# A helical minibinder at a helix-and-strand surface

The target is a winged helix-turn-helix DNA-binding protein, or possibly one domain of it. Its site for the binder combines a helix, neighbouring strands and a few loop residues.

Target sequence: MPHNLDEKDIKVLSQLQKNARASAHEISRRTHLSPNAVRARIRKLENKGYIKQYVAVLNRKMLDRRLMSITGISLASNSSENLKSFLEFINRVPEVSLCHHVSGTYDFLLQIFAIDMKDYHNLLVNKLGAFGEINGTFSFFVLNEVGTGHFVDLTHLLRRNNLN

Starting minibinder sequence: SAHARNMKLILDVLLPIARYLLAKVKLEDGMSQADFERDYAELARRIRKMVRDNPGATGEQLFDMFMVEANDVINTWKRANGLPLVN

Backbone model:
Amino acid sequence: MPHNLDEKDIKVLSQLQKNARASAHEISRRTHLSPNAVRARIRKLENKGYIKQYVAVLNRKMLDRRLMSITGISLASNSSENLKSFLEFINRVPEVSLCHHVSGTYDFLLQIFAIDMKDYHNLLVNKLGAFGEINGTFSFFVLNEVGTGHFVDLTHLLRRNNLN
Amino acid sequence: SAHARNMKLILDVLLPIARYLLAKVKLEDGMSQADFERDYAELARRIRKMVRDNPGATGEQLFDMFMVEANDVINTWKRANGLPLVN
Repeated sequence: MPHNLDEKDIKVLSQLQKNARASAHEISRRTHLSPNAVRARIRKLENKGYIKQYVAVLNRKMLDRRLMSITGISLASNSSENLKSFLEFINRVPEVSLCHHVSGTYDFLLQIFAIDMKDYHNLLVNKLGAFGEINGTFSFFVLNEVGTGHFVDLTHLLRRNNLN
Repeated sequence: SAHARNMKLILDVLLPIARYLLAKVKLEDGMSQADFERDYAELARRIRKMVRDNPGATGEQLFDMFMVEANDVINTWKRANGLPLVN
């Protein structure tokens, strides 16, 4: 579906990506819209699905989930039924924050937040091991992060509007 | 077999944890790359032997035994470098 955002919609989206708790008044000053126009545009962006959801990004270290991994999973079988079964299983594992079905050597990459190494070991060996169709796993422990993980650059939408 | 798959899963988990623990010593305490490679190789050897020699052990028992081996390797390096030991 072709996008139908104007420049002010893009600026509103950009402001919300910086601070989703920004008031309509704060956004109005930066977009040169009235606060009512900001509210109307936000409602439109939500209703059309450009804004999927609002969530808090938690400080894992202060909440004692200090260990983060990216874990590759290879399944023994890539049948449609086994892939579906795995996804249903992984959806019930709260330590798995995100599951990517990927192309390549692994079938899935899991983002896991664990309390500590013992918690991670029990999760992989006992809980994931119970699935039974895992051919192999590889664990990469995250030493540092840069970025928020949720930012979407929108500058291409501004250039596209100026290309002709 | 189920036994071979369980051993593979256990090693797939324990070996990266071993690498992570030594990577933290390298980052925080200044372990050289050469010492890191030597000590990881020794710890990996101990872990493979431990898993092989204890086929009846639970995952929790193996993790506890793993931590004993990892702490010994780390503390051997720390002692040689005049650093406080871990427990």

Because every structure and outcome here is a model prediction, experiments might tell a different story. Each variant alters the best design so far and is compared with it. The binder has 87 residues, so higher numbers always belong to the target, including its helix around His121 and its strand from Asn135 to Phe141.

## Binder helix 1 across the site

The change p.Tyr20Met replaces a tyrosine that rests against the target's Leu67, Met117, Phe141 and Leu143. Predicted binding is about the same, and the starting design stays. Methionine keeps all these partners except Leu143, while binder Pro16 picks up Phe141. A long, flexible hydrophobic side chain apparently can stand in for the ring.

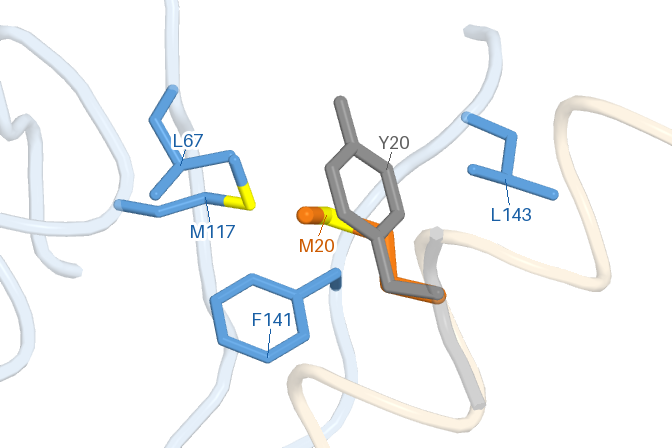
The change p.Tyr20Met, with the old side chain in gray, the new in orange, and target Leu67, Met117, Phe141 and Leu143 in blue. Throughout, dashed lines are the polar contacts of just the one model drawn; the discussion ignores those that don't recur across predictions.

Binder Val13 meets Tyr120, His121, Leu124 and Val125 on the target helix, and p.Val13Ala shortens it. This makes little difference to predicted binding and is not kept. Alanine touches only Leu124. The backbone of binder Gly59 gains a hydrogen bond to His121, while binder Lys8 loses its bond to Asn135, so gains and losses may cancel.

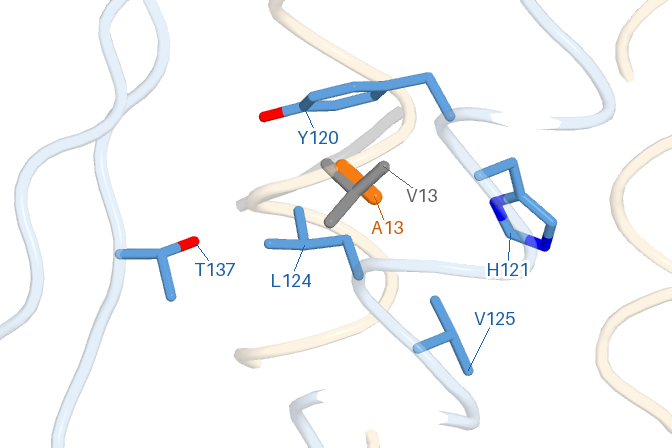
The change p.Val13Ala with target Tyr120, His121, Leu124, Val125 and Thr137.

With p.Lys8Thr, the binder gives up a lysine that hydrogen-bonds to the backbone of Asn135. Predicted binding holds level, and lysine stays. Threonine makes no lasting target contact, and binder Val13 loses Val125, suggesting that the lysine's bond contributes little.

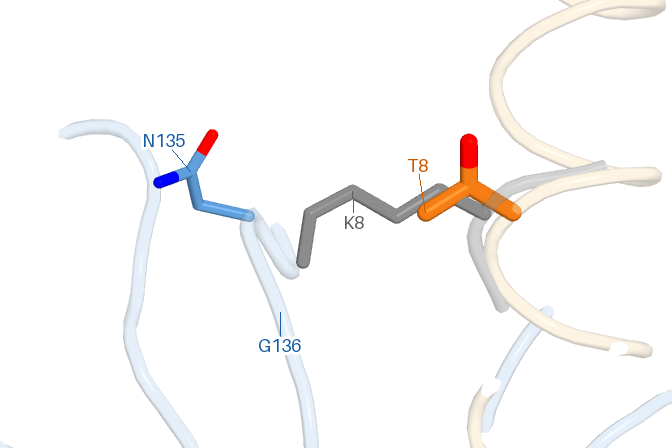
The change p.Lys8Thr beside target Asn135 and Gly136.

## Around target Met117 and Lys118

On binder helix 3, p.Glu60Arg reverses the charge of a glutamate that lies against Lys118 and forms a salt bridge with it. The change is predicted to impair binding and is dropped. No reliable bound arrangement emerges, so new contacts cannot be described. Trading attraction to the lysine for repulsion is a plausible cause.

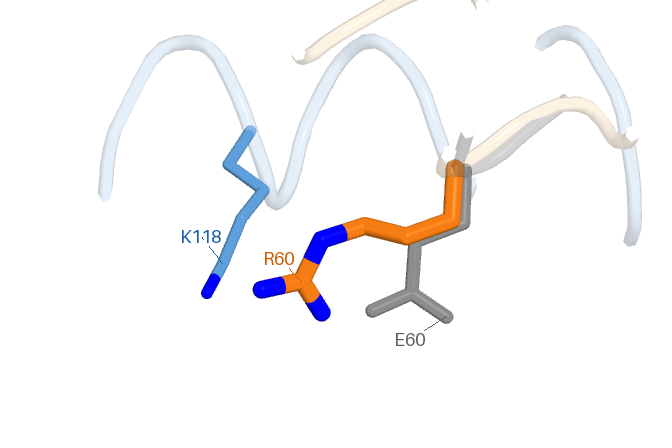
The change p.Glu60Arg beside target Lys118.

Back on helix 1, p.Leu21Glu puts an acid in place of a leucine that contacts Met117. Predicted binding hardly moves, and leucine is retained. Glutamate only grazes Met117; binder Ile17 gains His121, and binder Val13 loses Tyr120. This position seems peripheral enough to tolerate a charge.

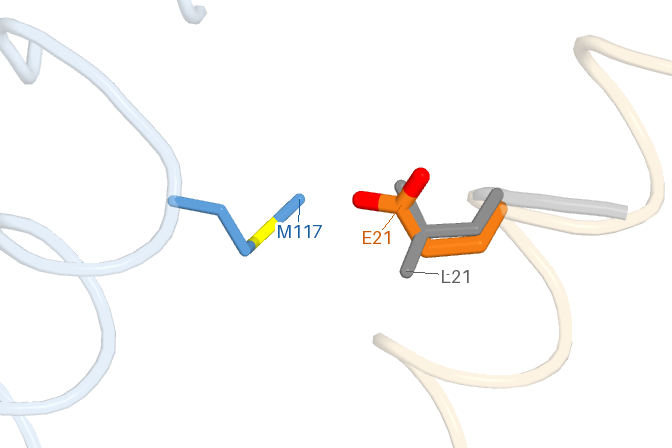
The change p.Leu21Glu beside target Met117.

## The target helix and the binder's scaffold

The change p.Val13Ser puts a small polar side chain where valine touches Tyr120, His121, Leu124 and Val125. Predicted binding is much stronger, and this becomes the best design so far. Serine sits against His121 and Leu124 and hydrogen-bonds to the histidine, as does the backbone of binder Gly59. Elsewhere on the binder, Asp12 adds a hydrogen bond to Thr137 and Pro16 reaches Phe141, while Lys8 releases Asn135 and Leu9 leaves Val125. Since alanine also permits the Gly59 bond without a net benefit, the hydroxyl probably supplies what small size alone cannot.

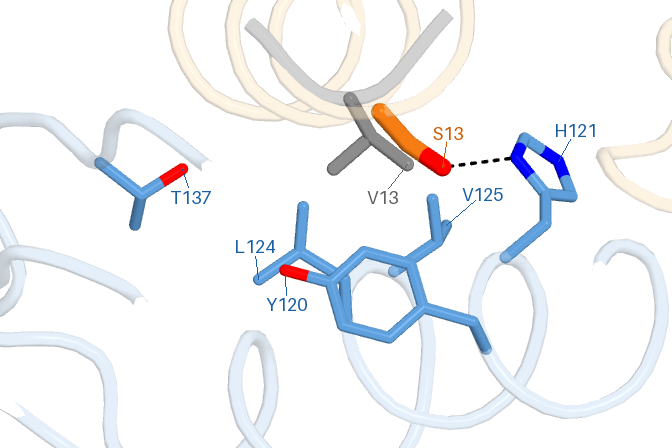
The change p.Val13Ser with target Tyr120, His121, Leu124, Val125 and Thr137.

In binder helix 2, p.Ala44Ser alters a residue with no persistent target contact. Predicted binding is essentially unchanged, so alanine remains. Serine makes no such contact either, which likely explains the indifference.

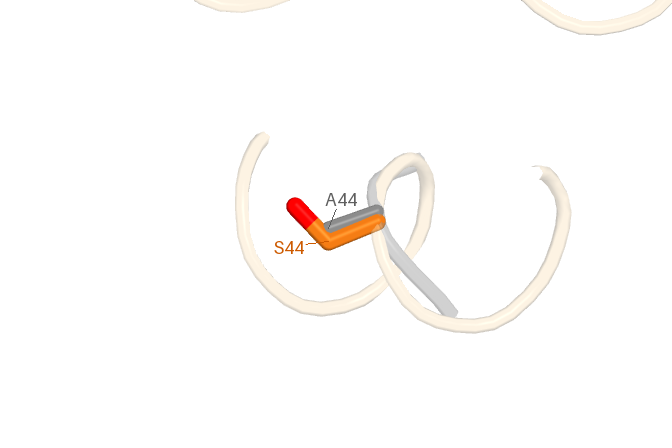
The change p.Ala44Ser, with no target residue close enough to draw.

Binder Leu14 leans on His121, and p.Leu14Tyr gives it an aromatic ring. This is predicted to impair binding severely and is discarded. Tyrosine still touches His121, but binder Gly59 and Phe63 both lose that histidine, and binder Tyr20 loses Met117. The extra bulk may push helix 3 away from the target.

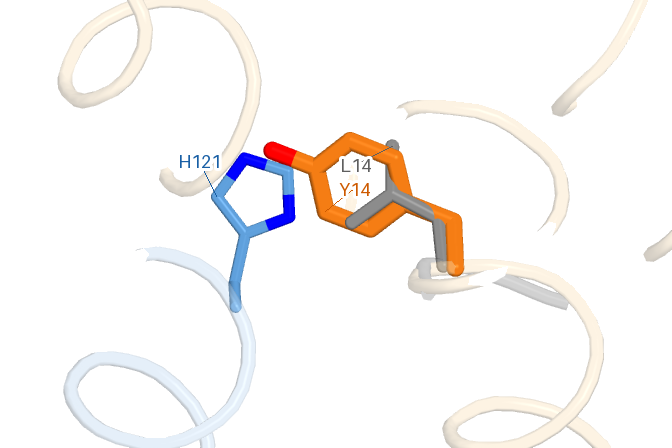
The change p.Leu14Tyr beside target His121.

## From the hydrophobic patch to target His121

The change p.Tyr20Ile places a branched side chain where tyrosine spans the target's Leu67, Met117, Phe141 and Leu143. Predicted binding is weaker, so tyrosine stays. Isoleucine reaches only Met117 and Phe141; binder Met67 also loses Met117, and binder Asp12 loses its added bond to Thr137. Methionine, tolerated here in the starting design, keeps target Leu67, so reach may matter more than aromaticity.

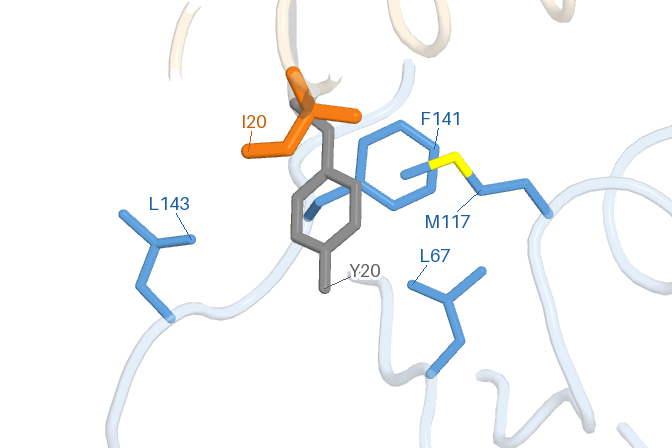
The change p.Tyr20Ile with target Leu67, Met117, Phe141 and Leu143.

Binder Ser13 hydrogen-bonds to His121 and touches both it and Leu124; p.Ser13Glu makes it longer and charged. The result is far weaker predicted binding, and serine is kept. The variant cannot be placed on the target with confidence. Glutamate is probably too large, and too costly to strip of water, for this partly hydrophobic spot.

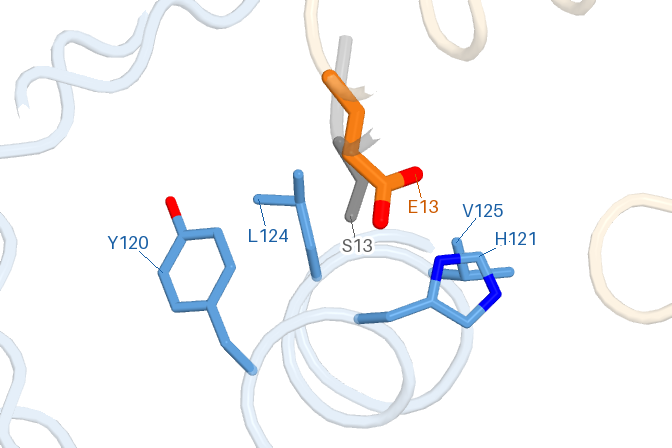
The change p.Ser13Glu with target Tyr120, His121, Leu124 and Val125.

In p.Ile17Leu, an isoleucine contacting Met117 and Phe141 gives way to its isomer. The change is predicted to improve binding and is carried forward alongside Ser13. Leucine holds both contacts and adds Tyr120. Branching farther from the backbone seems to fit the patch better, and leucine's greater preference for helices may help.

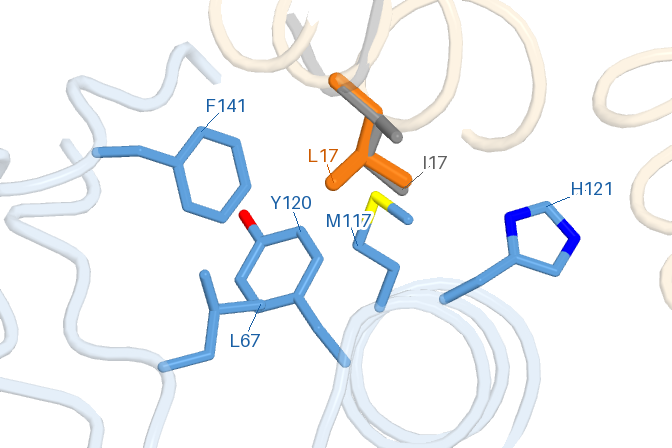
The change p.Ile17Leu with target Leu67, Met117, Tyr120, His121 and Phe141.

That leucine, nestled among Met117, Tyr120 and Phe141, is enlarged by p.Leu17Phe. Predicted binding becomes much weaker, and leucine stays. Phenylalanine keeps the same partners and adds His121, so the contacts alone do not explain the loss. The rigid ring may crowd a space that leucine already fills.

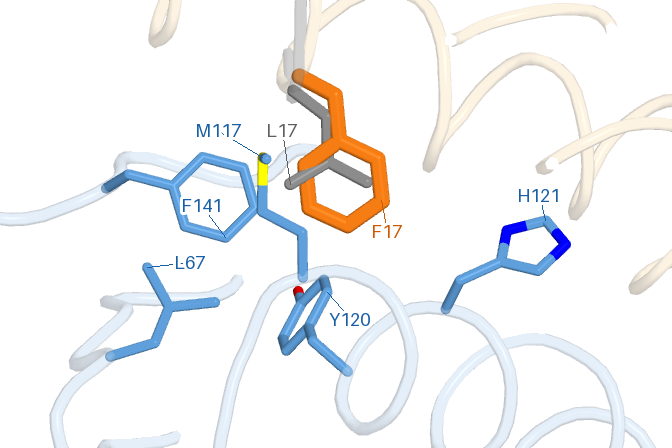
The change p.Leu17Phe with target Leu67, Met117, Tyr120, His121 and Phe141.

## Where binder helices 1 and 3 meet the target

Binder Phe63 covers Met117, Lys118 and His121, and p.Phe63Ser exchanges its ring for a hydroxyl. The change is predicted to impair binding greatly and is set aside. Serine hydrogen-bonds to His121, but the ring's packing is gone. Contacts along binder helix 1 shift too: Asn6 meets Val125, Leu9 meets Leu124 and Pro16 meets Phe138, while Asp12 loses its bonds to Thr137 and Leu14 leaves His121. The ring likely seats the binder in a way that a hydrogen bond cannot.

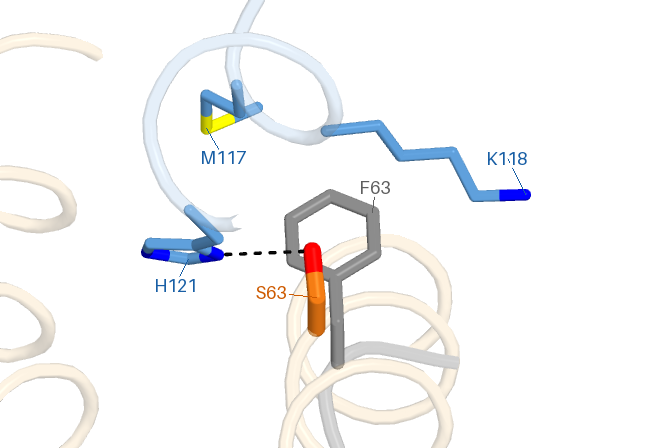
The change p.Phe63Ser with target Met117, Lys118 and His121.

The change p.Ser13Val restores the starting residue in place of the serine that touches and hydrogen-bonds to His121. Predicted binding is far weaker, so serine remains. Valine contacts Tyr120, His121 and Leu124, and binder Leu9 regains Val125. However, the bonds from binder positions 13 and 59 to His121 vanish, as do binder Asp12's added bond to Thr137 and binder Leu17's contact with Tyr120. Polar pairing with the histidine appears to be worth more than broader hydrophobic contact.

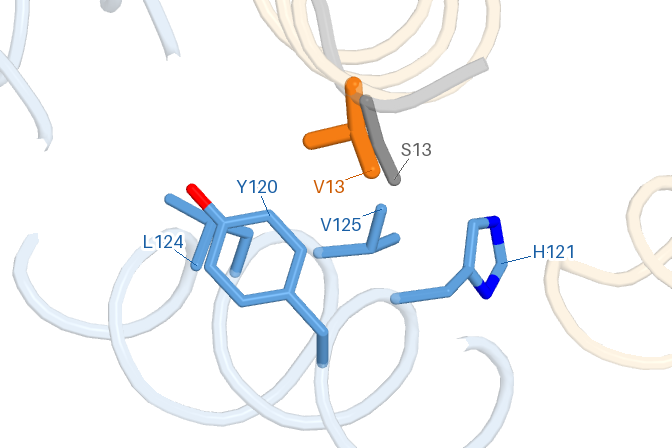
The change p.Ser13Val with target Tyr120, His121, Leu124 and Val125.

With p.Phe63Tyr, the ring lying on Met117, Lys118 and His121 acquires a hydroxyl. Predicted binding is much the same, and phenylalanine is retained. Tyrosine preserves those contacts and adds a hydrogen bond to the backbone of Lys118, which may only repay the cost of taking the hydroxyl out of water.

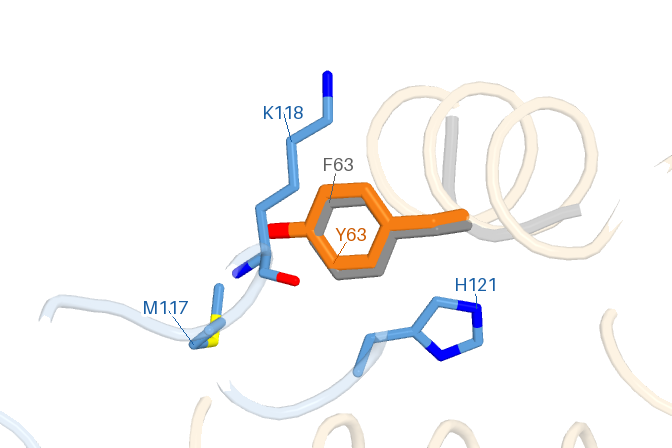
The change p.Phe63Tyr with target Met117, Lys118 and His121.

## Along the target strand

Binder Pro16 sits against Ser139 and Phe141, and p.Pro16Asp replaces it with a short acidic residue. Predicted binding is stronger, and the change is kept. Aspartate contacts Phe138 and Ser139 and hydrogen-bonds to the latter's backbone. Elsewhere on the binder, Arg5 bonds to the backbone of Gly132 and Arg19 meets Phe138, while Asp12 loses its added bond to Thr137 and Ala23 leaves Leu143. The gain could come from the new contacts, from removing a proline within a helix, or both.

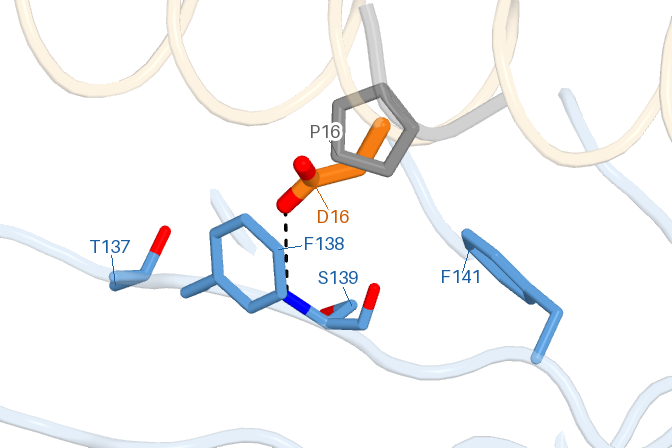
The change p.Pro16Asp with target Thr137, Phe138, Ser139 and Phe141.

## The interface as a whole

The best design overall carries p.Val13Ser, p.Pro16Asp and p.Ile17Leu. Its interface is modelled with confidence, and its predicted binding is much stronger than the starting design's.

Final sequence: SAHARNMKLILDSLLDLARYLLAKVKLEDGMSQADFERDYAELARRIRKMVRDNPGATGEQLFDMFMVEANDVINTWKRANGLPLVN

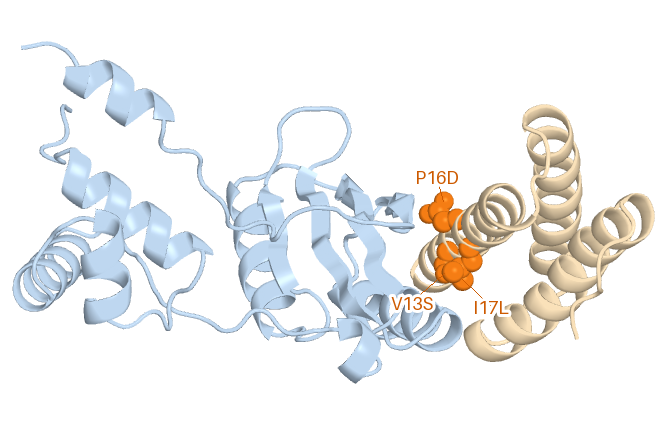
The final complex, with the target pale blue, the binder pale orange and side chains that differ from the start as orange spheres.

The predictions favor a binder that gives target His121 a small hydrogen-bonding partner, serine at position 13, surrounded by well-fitted hydrophobic side chains: leucines at 14 and 17, and phenylalanine or tyrosine at 63. At position 20 they favor enough length to reach target Leu67, as tyrosine and methionine have. They also favor aspartate at 16 against the target strand, and glutamate at 60 opposite Lys118.

Binder positions 8, 21 and 44 tolerate the one change tried at each. The predictions argue against valine, alanine or glutamate at 13, aromatic bulk at 14 or 17, proline at 16, isoleucine at 20, a positive charge at 60, and loss of the ring at 63.